User: The target is a DUF1349 domain-containing protein from Alkalicoccobacillus.

Target sequence: MEDNRTIPWQQGTWTNHPSSIKEQDGSLTVEAQAQSDYWQKTYYGFERSSGHALLDVWPLDRAIEVGFLTDSFVEKYDQAGLMMYLDNQNWIKAGVEMNDGVPHIGAVVTKGHSDWSLFPVPDWAGRQITIRASYFEGAIIVRAKADEGAWQTIRVSEFPKQDNQTLQAGPFICSPERACFTTTFVKWASCEKEDDLHAEIPK

Starting minibinder: GRITESFFVKSLEEARIALDRYFKDPESKKVDEVIVYAVDVSDKEKEKIKKEFKKIMKENGQEEKKAIKIKQ

The two are predicted to dock like this:
């Protein structure tokens, strides 16, 4: 039986304060600042560390899950999901990103420079999305599901940390193109970690 | 359940804009607590924000919902 523990929103610390937050019935609605983003150099040449991540220490014997609604994702690059964070040069953001009116699932892995994977998921439009991450032997396994659907592995990335570093995780939101983008986070949980990459994760 | 809405503002003008939007939204009547965080502002600007927030909340009959905090 999986042991899921809710992480209170107040336990986290914002990397950059959003415009506003609203807490209601266990959910957190966040409005992002305009032009907020996370990206390091690759292809575009720019460095951005203005996105909004609500972070807490990640106990690496646990998986972390973040659930959020996507009803508000309507403009190019509207995005939210799970941030896995050491510092502004070393992080993974994984979640849903709008492009050409279609939601895409993906991850940006940054180890000095950003490495981006992206896949269209039109059938996920307007659904509740959950992102899950687990740390094994210097690697992070990222999975996603829509509603109560099957978990899908979306990224496996080398992500080493030194013993003196603390890996943090939590919900993130970015609004690279527009003002007034909001999303509602409905879950932030520390979950029982699966046995390996190939384990079936309970729904 | 208790509904808390928080605004993060860097100036008196941002505080006014945030509260104007708040009071124009009919869903704001459901909010139990409003918090304005004055981020990276001088002590002088903080005092202006505190005074303006108190005035606006009182003028709108919501004086009991007020709080002002400083965040980095």
């Amino acid at each position: 039986m999986e042991d899921n523990r809710t992480i209170p929103w107040q336990q986290g610390t914002w990397t950059n304060h959003p415009s506003s937050i609203k807490e209601q019935d266990g959910s957190l609605t966040v409005e992002a600042q305009a032009q907020s983003d996370y990206w390091q150099k690759t292809y575009y040449g720019f460095e951005r560390s203005s996105g909004h991540a609500l972070l807490d220490v990640w106990p690496l014997d646990r998986a972390i899950e973040v659930g959020f609604l996507t009803d508000s994702f309507v403009e190019k690059y509207d995005q939210a999901g799970l941030m896995m964070y050491l510092d502004n040069q070393n992080w993974i953001k994984a979640g849903v990103e709008m492009n050409d009116g279609v939601p895409h699932i993906g991850a940006v892995v940054t180890k000095g420079h950003s490495d981006w994977s992206l896949f269209p998921v039109p059938d996920w439009a307007g659904r509740q999305i959950t992102i899950r991450a687990s740390y094994f032997e210097g690697a992070i396994i990222v999975r996603a599901k829509a509603d109560e659907g099957a978990w899908q592995t979306i990224r496996v990335s080398e992500f080493p940390k030194q013993d003196n570093q603390t890996l943090q995780a939590g919900p993130f939101i970015c609004s690279p193109e527009r003002a007034c983008f909001t999303t509602t986070f409905v879950k932030w949980a520390s979950c029982e970690k699966e046995d390996d990459l190939h384990a079936e994760i309970p729904k | 359940g208790r509904i808390t809405e928080s605004f993060f503002v860097k100036s008196l003008e941002e505080a006014r804009i945030a509260l104007d939007r708040y009071f124009k939204d009919p869903e704001s009547k459901k909010v139990d607590e409003v918090i304005v965080y004055a981020v990276d502002v001088s002590d002088k600007e903080k005092e202006k924000i505190k005074k303006e927030f108190k005035k606006i909340m009182k003028e709108n009959g919501q004086e009991e919902k007020k709080a002002i905090k400083i965040k980095q």

Model: All structures and binding effects here are computed, reflecting a prediction model's assessment of the interface rather than any measurement.

User: The first trial mutates the binder with p.Arg2Asn/p.Arg21Met/p.Val31Ala. Arg21, on the first helix, forms a salt bridge with target Glu31; the loop residues Arg2 and Val31 only graze the target.

Model: It underperforms the starting template in silico. Met21 and Ala31 make no stable contact, and Asn2 brushes target Glu23. Losing the charge pair is a plausible cause.

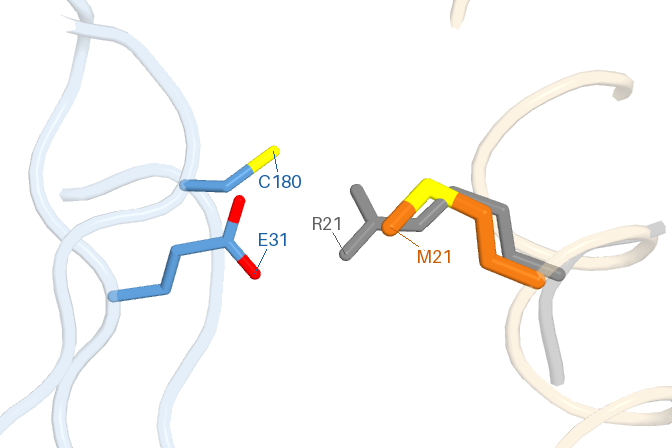
Close-up of p.Arg21Met with target Glu31 and Cys180, showing the old side chain in gray, the new in orange and the target in blue. Dashes in these pictures mark polar contacts in a single prediction; the description keeps to bonds found in a majority of the models.

User: What about p.Ile3Leu/p.Arg21Asn/p.Val31Ser? Ile3, on the first strand, rests against target Lys22 and Gln24.

Model: This underperforms in silico. Leu3 keeps that packing, but Ser31 makes no contact and neutral Asn21 loses the salt bridge, again the likeliest cost.

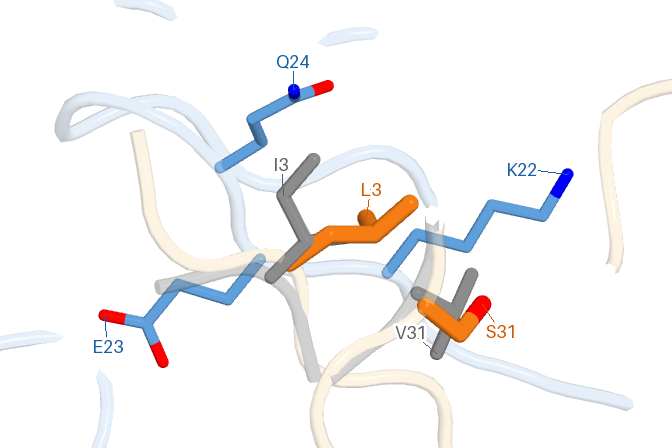
p.Ile3Leu/p.Val31Ser with target Lys22, Glu23 and Gln24.

User: Next is p.Gly1Asn/p.Ile3Leu/p.Phe8Met. Gly1 grazes target Asp25. Phe8 lies against target His17, Pro18 and Ile21, and pairs its backbone with Ser19.

Model: It underperforms badly in silico, and the model cannot place the binder reliably. Leu3 still packed in the previous trial, so I suspect the exchange of a rigid ring for flexible methionine.

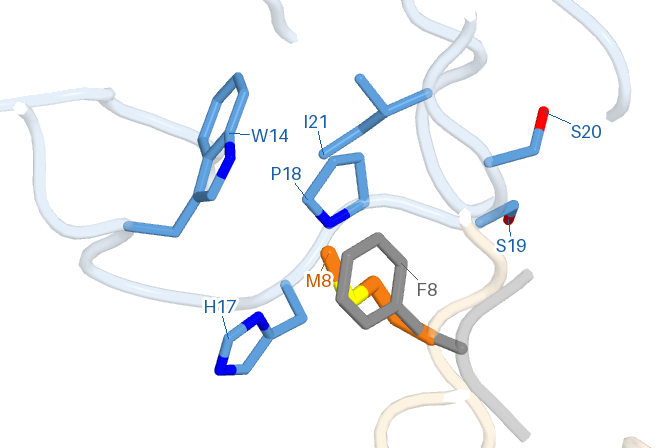
p.Phe8Met with target Trp14 and His17 through Ile21.

User: And p.Glu5Ser/p.Arg21Asp/p.Gln72Leu? Glu5 leans on target Lys22, and terminal Gln72 skims target His17.

Model: In silico, it underperforms. Ser5 only brushes target Ile21 and Lys22, while Asp21 and Leu72 hold no contact. Serine is probably too short, and aspartate may repel target Glu31.

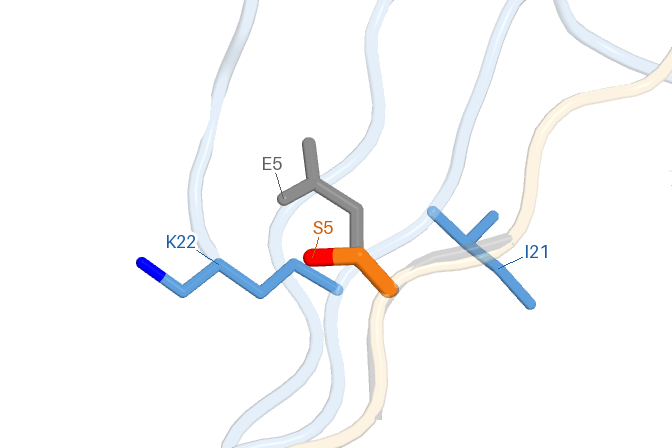
p.Glu5Ser with target Ile21 and Lys22.

User: How does p.Ile3Val/p.Lys46Phe/p.Ile70Ala fare? Of these, only Ile3 touches the target, at Lys22 and Gln24.

Model: It outperforms in silico and becomes the template. Val3 packs as isoleucine did, and the other two remain off the interface, so contacts don't explain the gain.

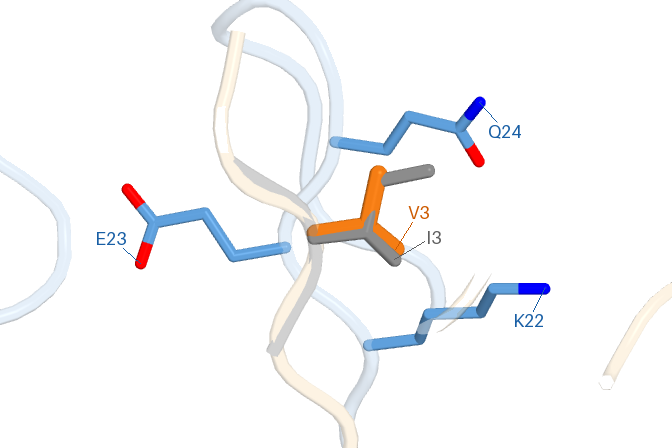
p.Ile3Val with target Lys22, Glu23 and Gln24.

User: Now p.Glu5Pro/p.Ser6Asn/p.Phe7Tyr. Beside Glu5, Ser6 packs against target Ile21 and pairs backbones with it, while Phe7 covers target Ser20.

Model: This underperforms by a wide margin in silico. Those contacts persist, but binder Thr4 loses its backbone hydrogen bond to target Glu23. Proline suits strands poorly and may distort the pairing.

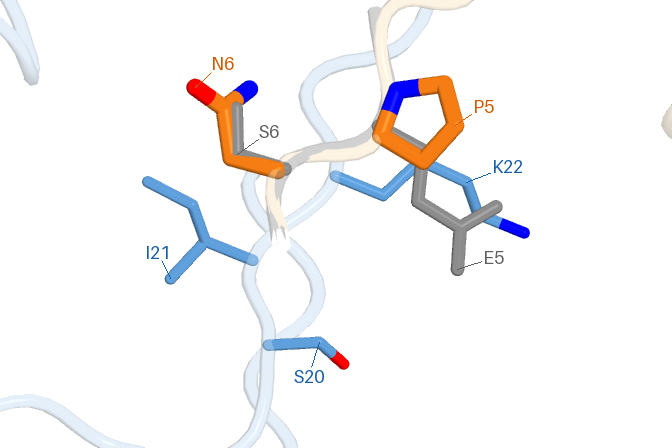
p.Glu5Pro/p.Ser6Asn with target Ser20, Ile21 and Lys22.

User: Consider p.Thr4Ile/p.Phe53Leu/p.Lys54Glu. Thr4 bonds to target Glu23; the others sit on the third helix, off the interface.

Model: It matches the template in silico and is not kept. Ile4 retains the bond, which uses the backbone and presumably tolerates either side chain.

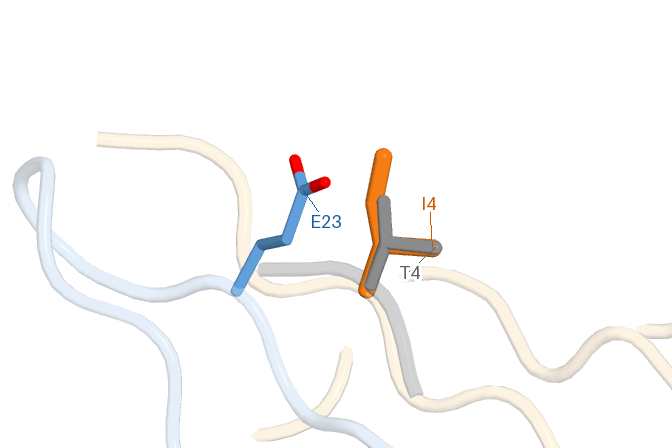
p.Thr4Ile with target Glu23.

User: What of p.Thr4Ile/p.Glu5Gln/p.Gln62Met? Glu5 rests on target Lys22, and loop residue Gln62 has no target contact.

Model: This one outperforms in silico, and all three mutations enter the template. Gln5 keeps its packing and adds a hydrogen bond to the backbone of target Ile21. Its amide can donate where glutamate cannot, a likely benefit, though no trial isolates it.

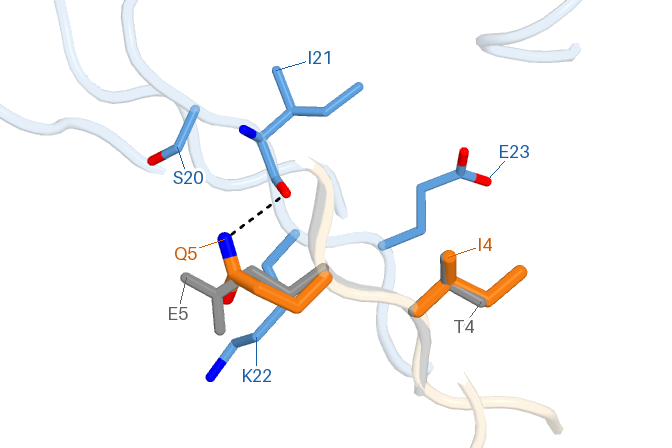
p.Thr4Ile/p.Glu5Gln with target Ser20 through Glu23.

User: Then p.Gln5Phe/p.Ser6Gly/p.Phe8Leu, at strand positions that all touch target Ile21?

Model: It underperforms severely in silico, with no trustworthy binding arrangement. Removing the amide, loosening the strand with glycine and losing the ring at position 8 could each contribute.

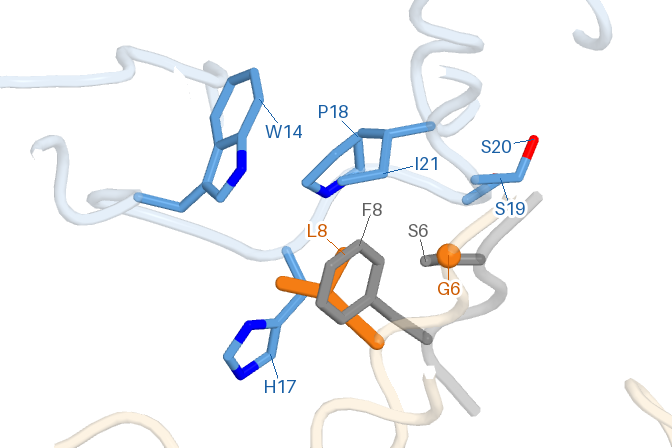
p.Ser6Gly/p.Phe8Leu with target Trp14 and His17 through Ile21.

User: Next, p.Gln5Arg/p.Phe8Tyr/p.Lys71Phe. Like Phe8, loop residue Lys71 lies against target His17.

Model: The design underperforms in silico. Tyr8 preserves the ring's contacts, and binder Gly1 gains a backbone bond to target Asp25. However, Arg5 bonds to target Ser20 instead of Ile21, and Phe71 leaves His17; either could outweigh that gain.

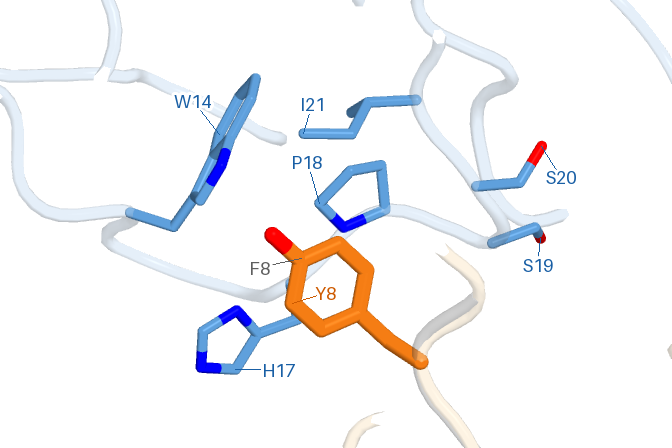
p.Phe8Tyr with target Trp14 and His17 through Ile21.

User: And p.Arg2Lys/p.Gln5Tyr/p.Phe7Leu? Arg2 skims target Glu23 and Gln24, Gln5 bonds to Ile21, and Phe7 covers Ser20.

Model: In silico it underperforms heavily. Tyr5 packs against target Ser20 and Lys22 but shifts its hydrogen bond to Ser20. Leu7 merely grazes target Ser19 and Ser20, suggesting that a flat ring covers this surface better.

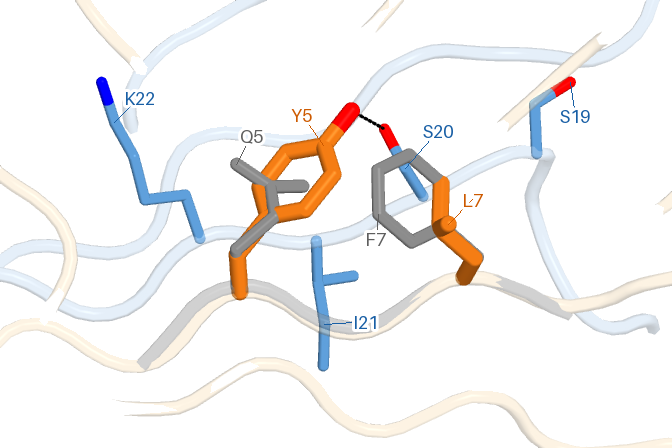
p.Gln5Tyr/p.Phe7Leu with target Ser19 through Lys22.

User: How about p.Arg2Lys/p.Gln5Leu/p.Val39Ala? Val39, on the second strand, touches target His17.

Model: It underperforms in silico. Leu5 still meets target Lys22 but its side chain cannot hydrogen-bond, and Ala39 seems too small to reach His17. Both losses may matter.

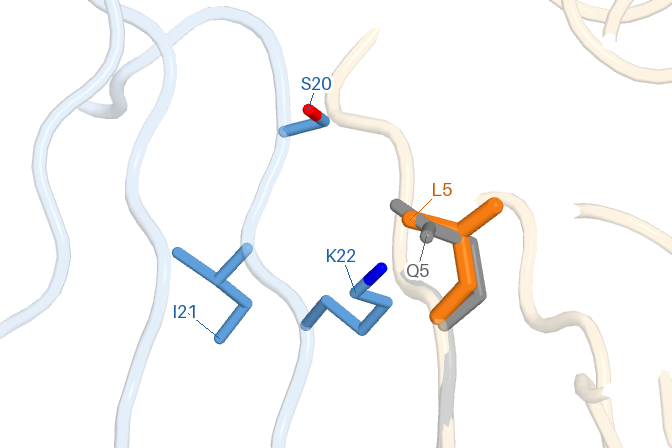
p.Gln5Leu with target Ser20, Ile21 and Lys22.

User: Now p.Val3Ile/p.Glu14Gln/p.Tyr22His. Val3 packs against target Lys22 and Gln24; the other two, on the first helix, have no target contact.

Model: It draws level in silico, so the template stays. Ile3 packs similarly, and binder Lys71 gains a backbone bond to target His17. Position 3 apparently accepts either branched residue.

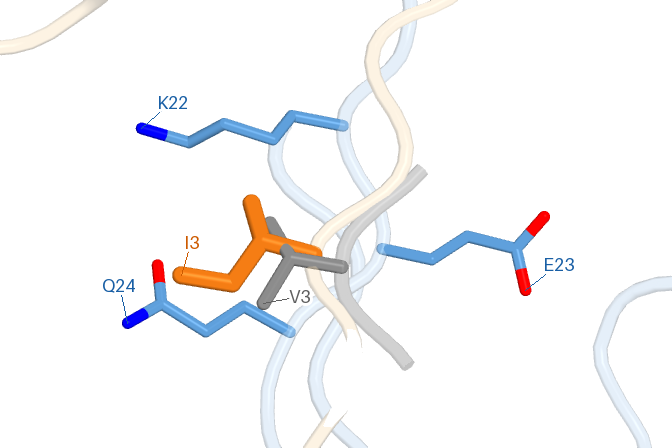
p.Val3Ile with target Lys22, Glu23 and Gln24.

User: What about p.Arg2Lys/p.Phe8Ser/p.Arg21Lys? Phe8 spans target His17, Pro18 and Ile21, and Arg21 pairs with target Glu31.

Model: It underperforms sharply in silico. Ser8 bonds to the backbone of target Pro18 and stays paired with Ser19, but the ring's packing disappears, as does binder Ser6's against Ile21. Lys21 forms no salt bridge, so positive charge alone seems insufficient.

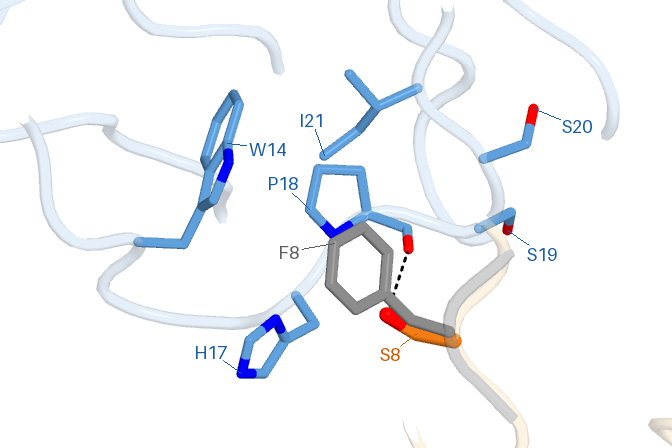
p.Phe8Ser with target Trp14 and His17 through Ile21.

User: Consider p.Tyr22Phe/p.Lys58Glu/p.Lys65Tyr, on the first helix, third helix and third strand. None of these residues holds a target contact.

Model: It outperforms in silico and becomes the template. The replacements also stay off the interface, so their contacts offer no explanation; an effect on the binder's fold is possible.

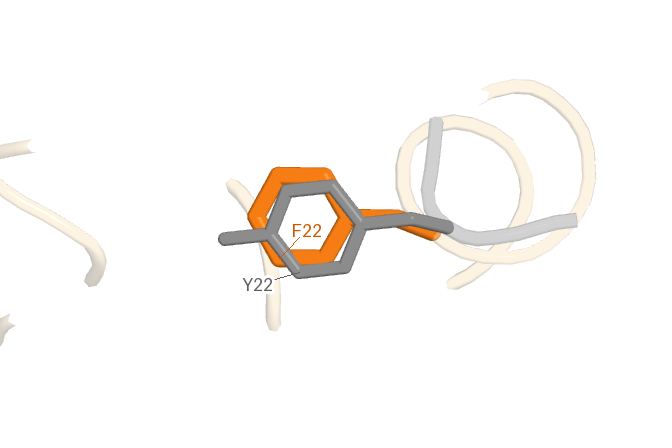
p.Tyr22Phe, with no target residue near enough to draw.

User: And p.Ile4Val/p.Phe8Asn/p.Lys71Glu? Ile4 and Lys71 make backbone bonds to target Glu23 and His17, respectively, and Phe8 covers Pro18 and its neighbors.

Model: This underperforms greatly in silico. Val4 keeps its bond, but Glu71 loses contact. Asn8 touches target His17 and bonds to Pro18 and Ser19, yet neither it nor Ser6 packs against Ile21. As with serine, polar bonds seem a poor substitute for the ring.

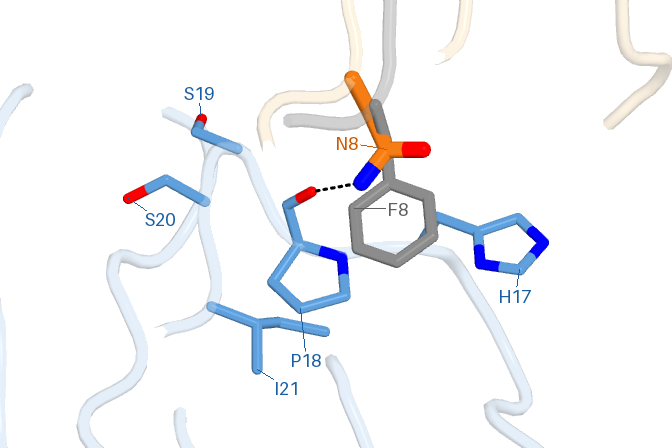
p.Phe8Asn with target His17 through Ile21.

User: Which design is best overall?

Model: The template completed by p.Tyr22Phe/p.Lys58Glu/p.Lys65Tyr, which also carries p.Ile3Val/p.Lys46Phe/p.Ile70Ala and p.Thr4Ile/p.Glu5Gln/p.Gln62Met. It far outperforms the start in silico, with a confidently predicted interface.

Final sequence: GRVIQSFFVKSLEEARIALDRFFKDPESKKVDEVIVYAVDVSDKEFEKIKKEFKKIMEENGMEEYKAIKAKQ

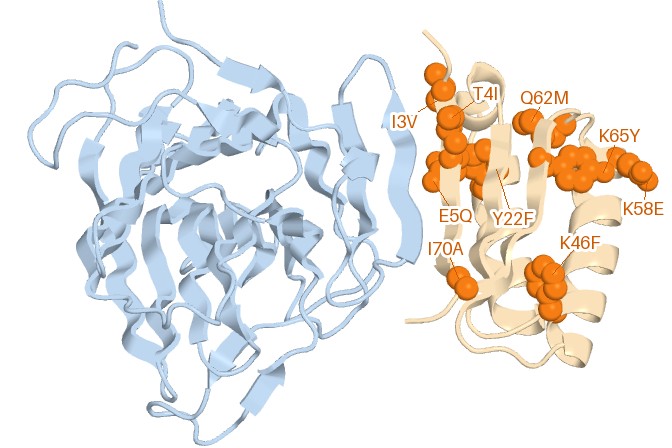
The final complex, with the target pale blue, the binder pale orange and side chains that differ from the start as orange spheres.

User: What does this target want from a binder?

Model: The predictions favor a strand whose positions 4, 6 and 8 pair backbones with target Glu23, Ile21 and Ser19. Along it, they favor valine or isoleucine at 3, glutamine at 5 to bond with Ile21, serine at 6, and phenylalanine at 7 and 8, the latter covering His17, Pro18 and Ile21. Elsewhere, binder Arg21 supplies the salt bridge to target Glu31, while Val39, Lys71 and Gln72 gather around target His17, with Gln72 also reaching Thr15 and Asn16.

They disfavor proline or glycine within that strand, nonaromatic residues at 7 or 8, and replacing Gln5 or Arg21. Since the mutations always come in groups, each preference remains an inference.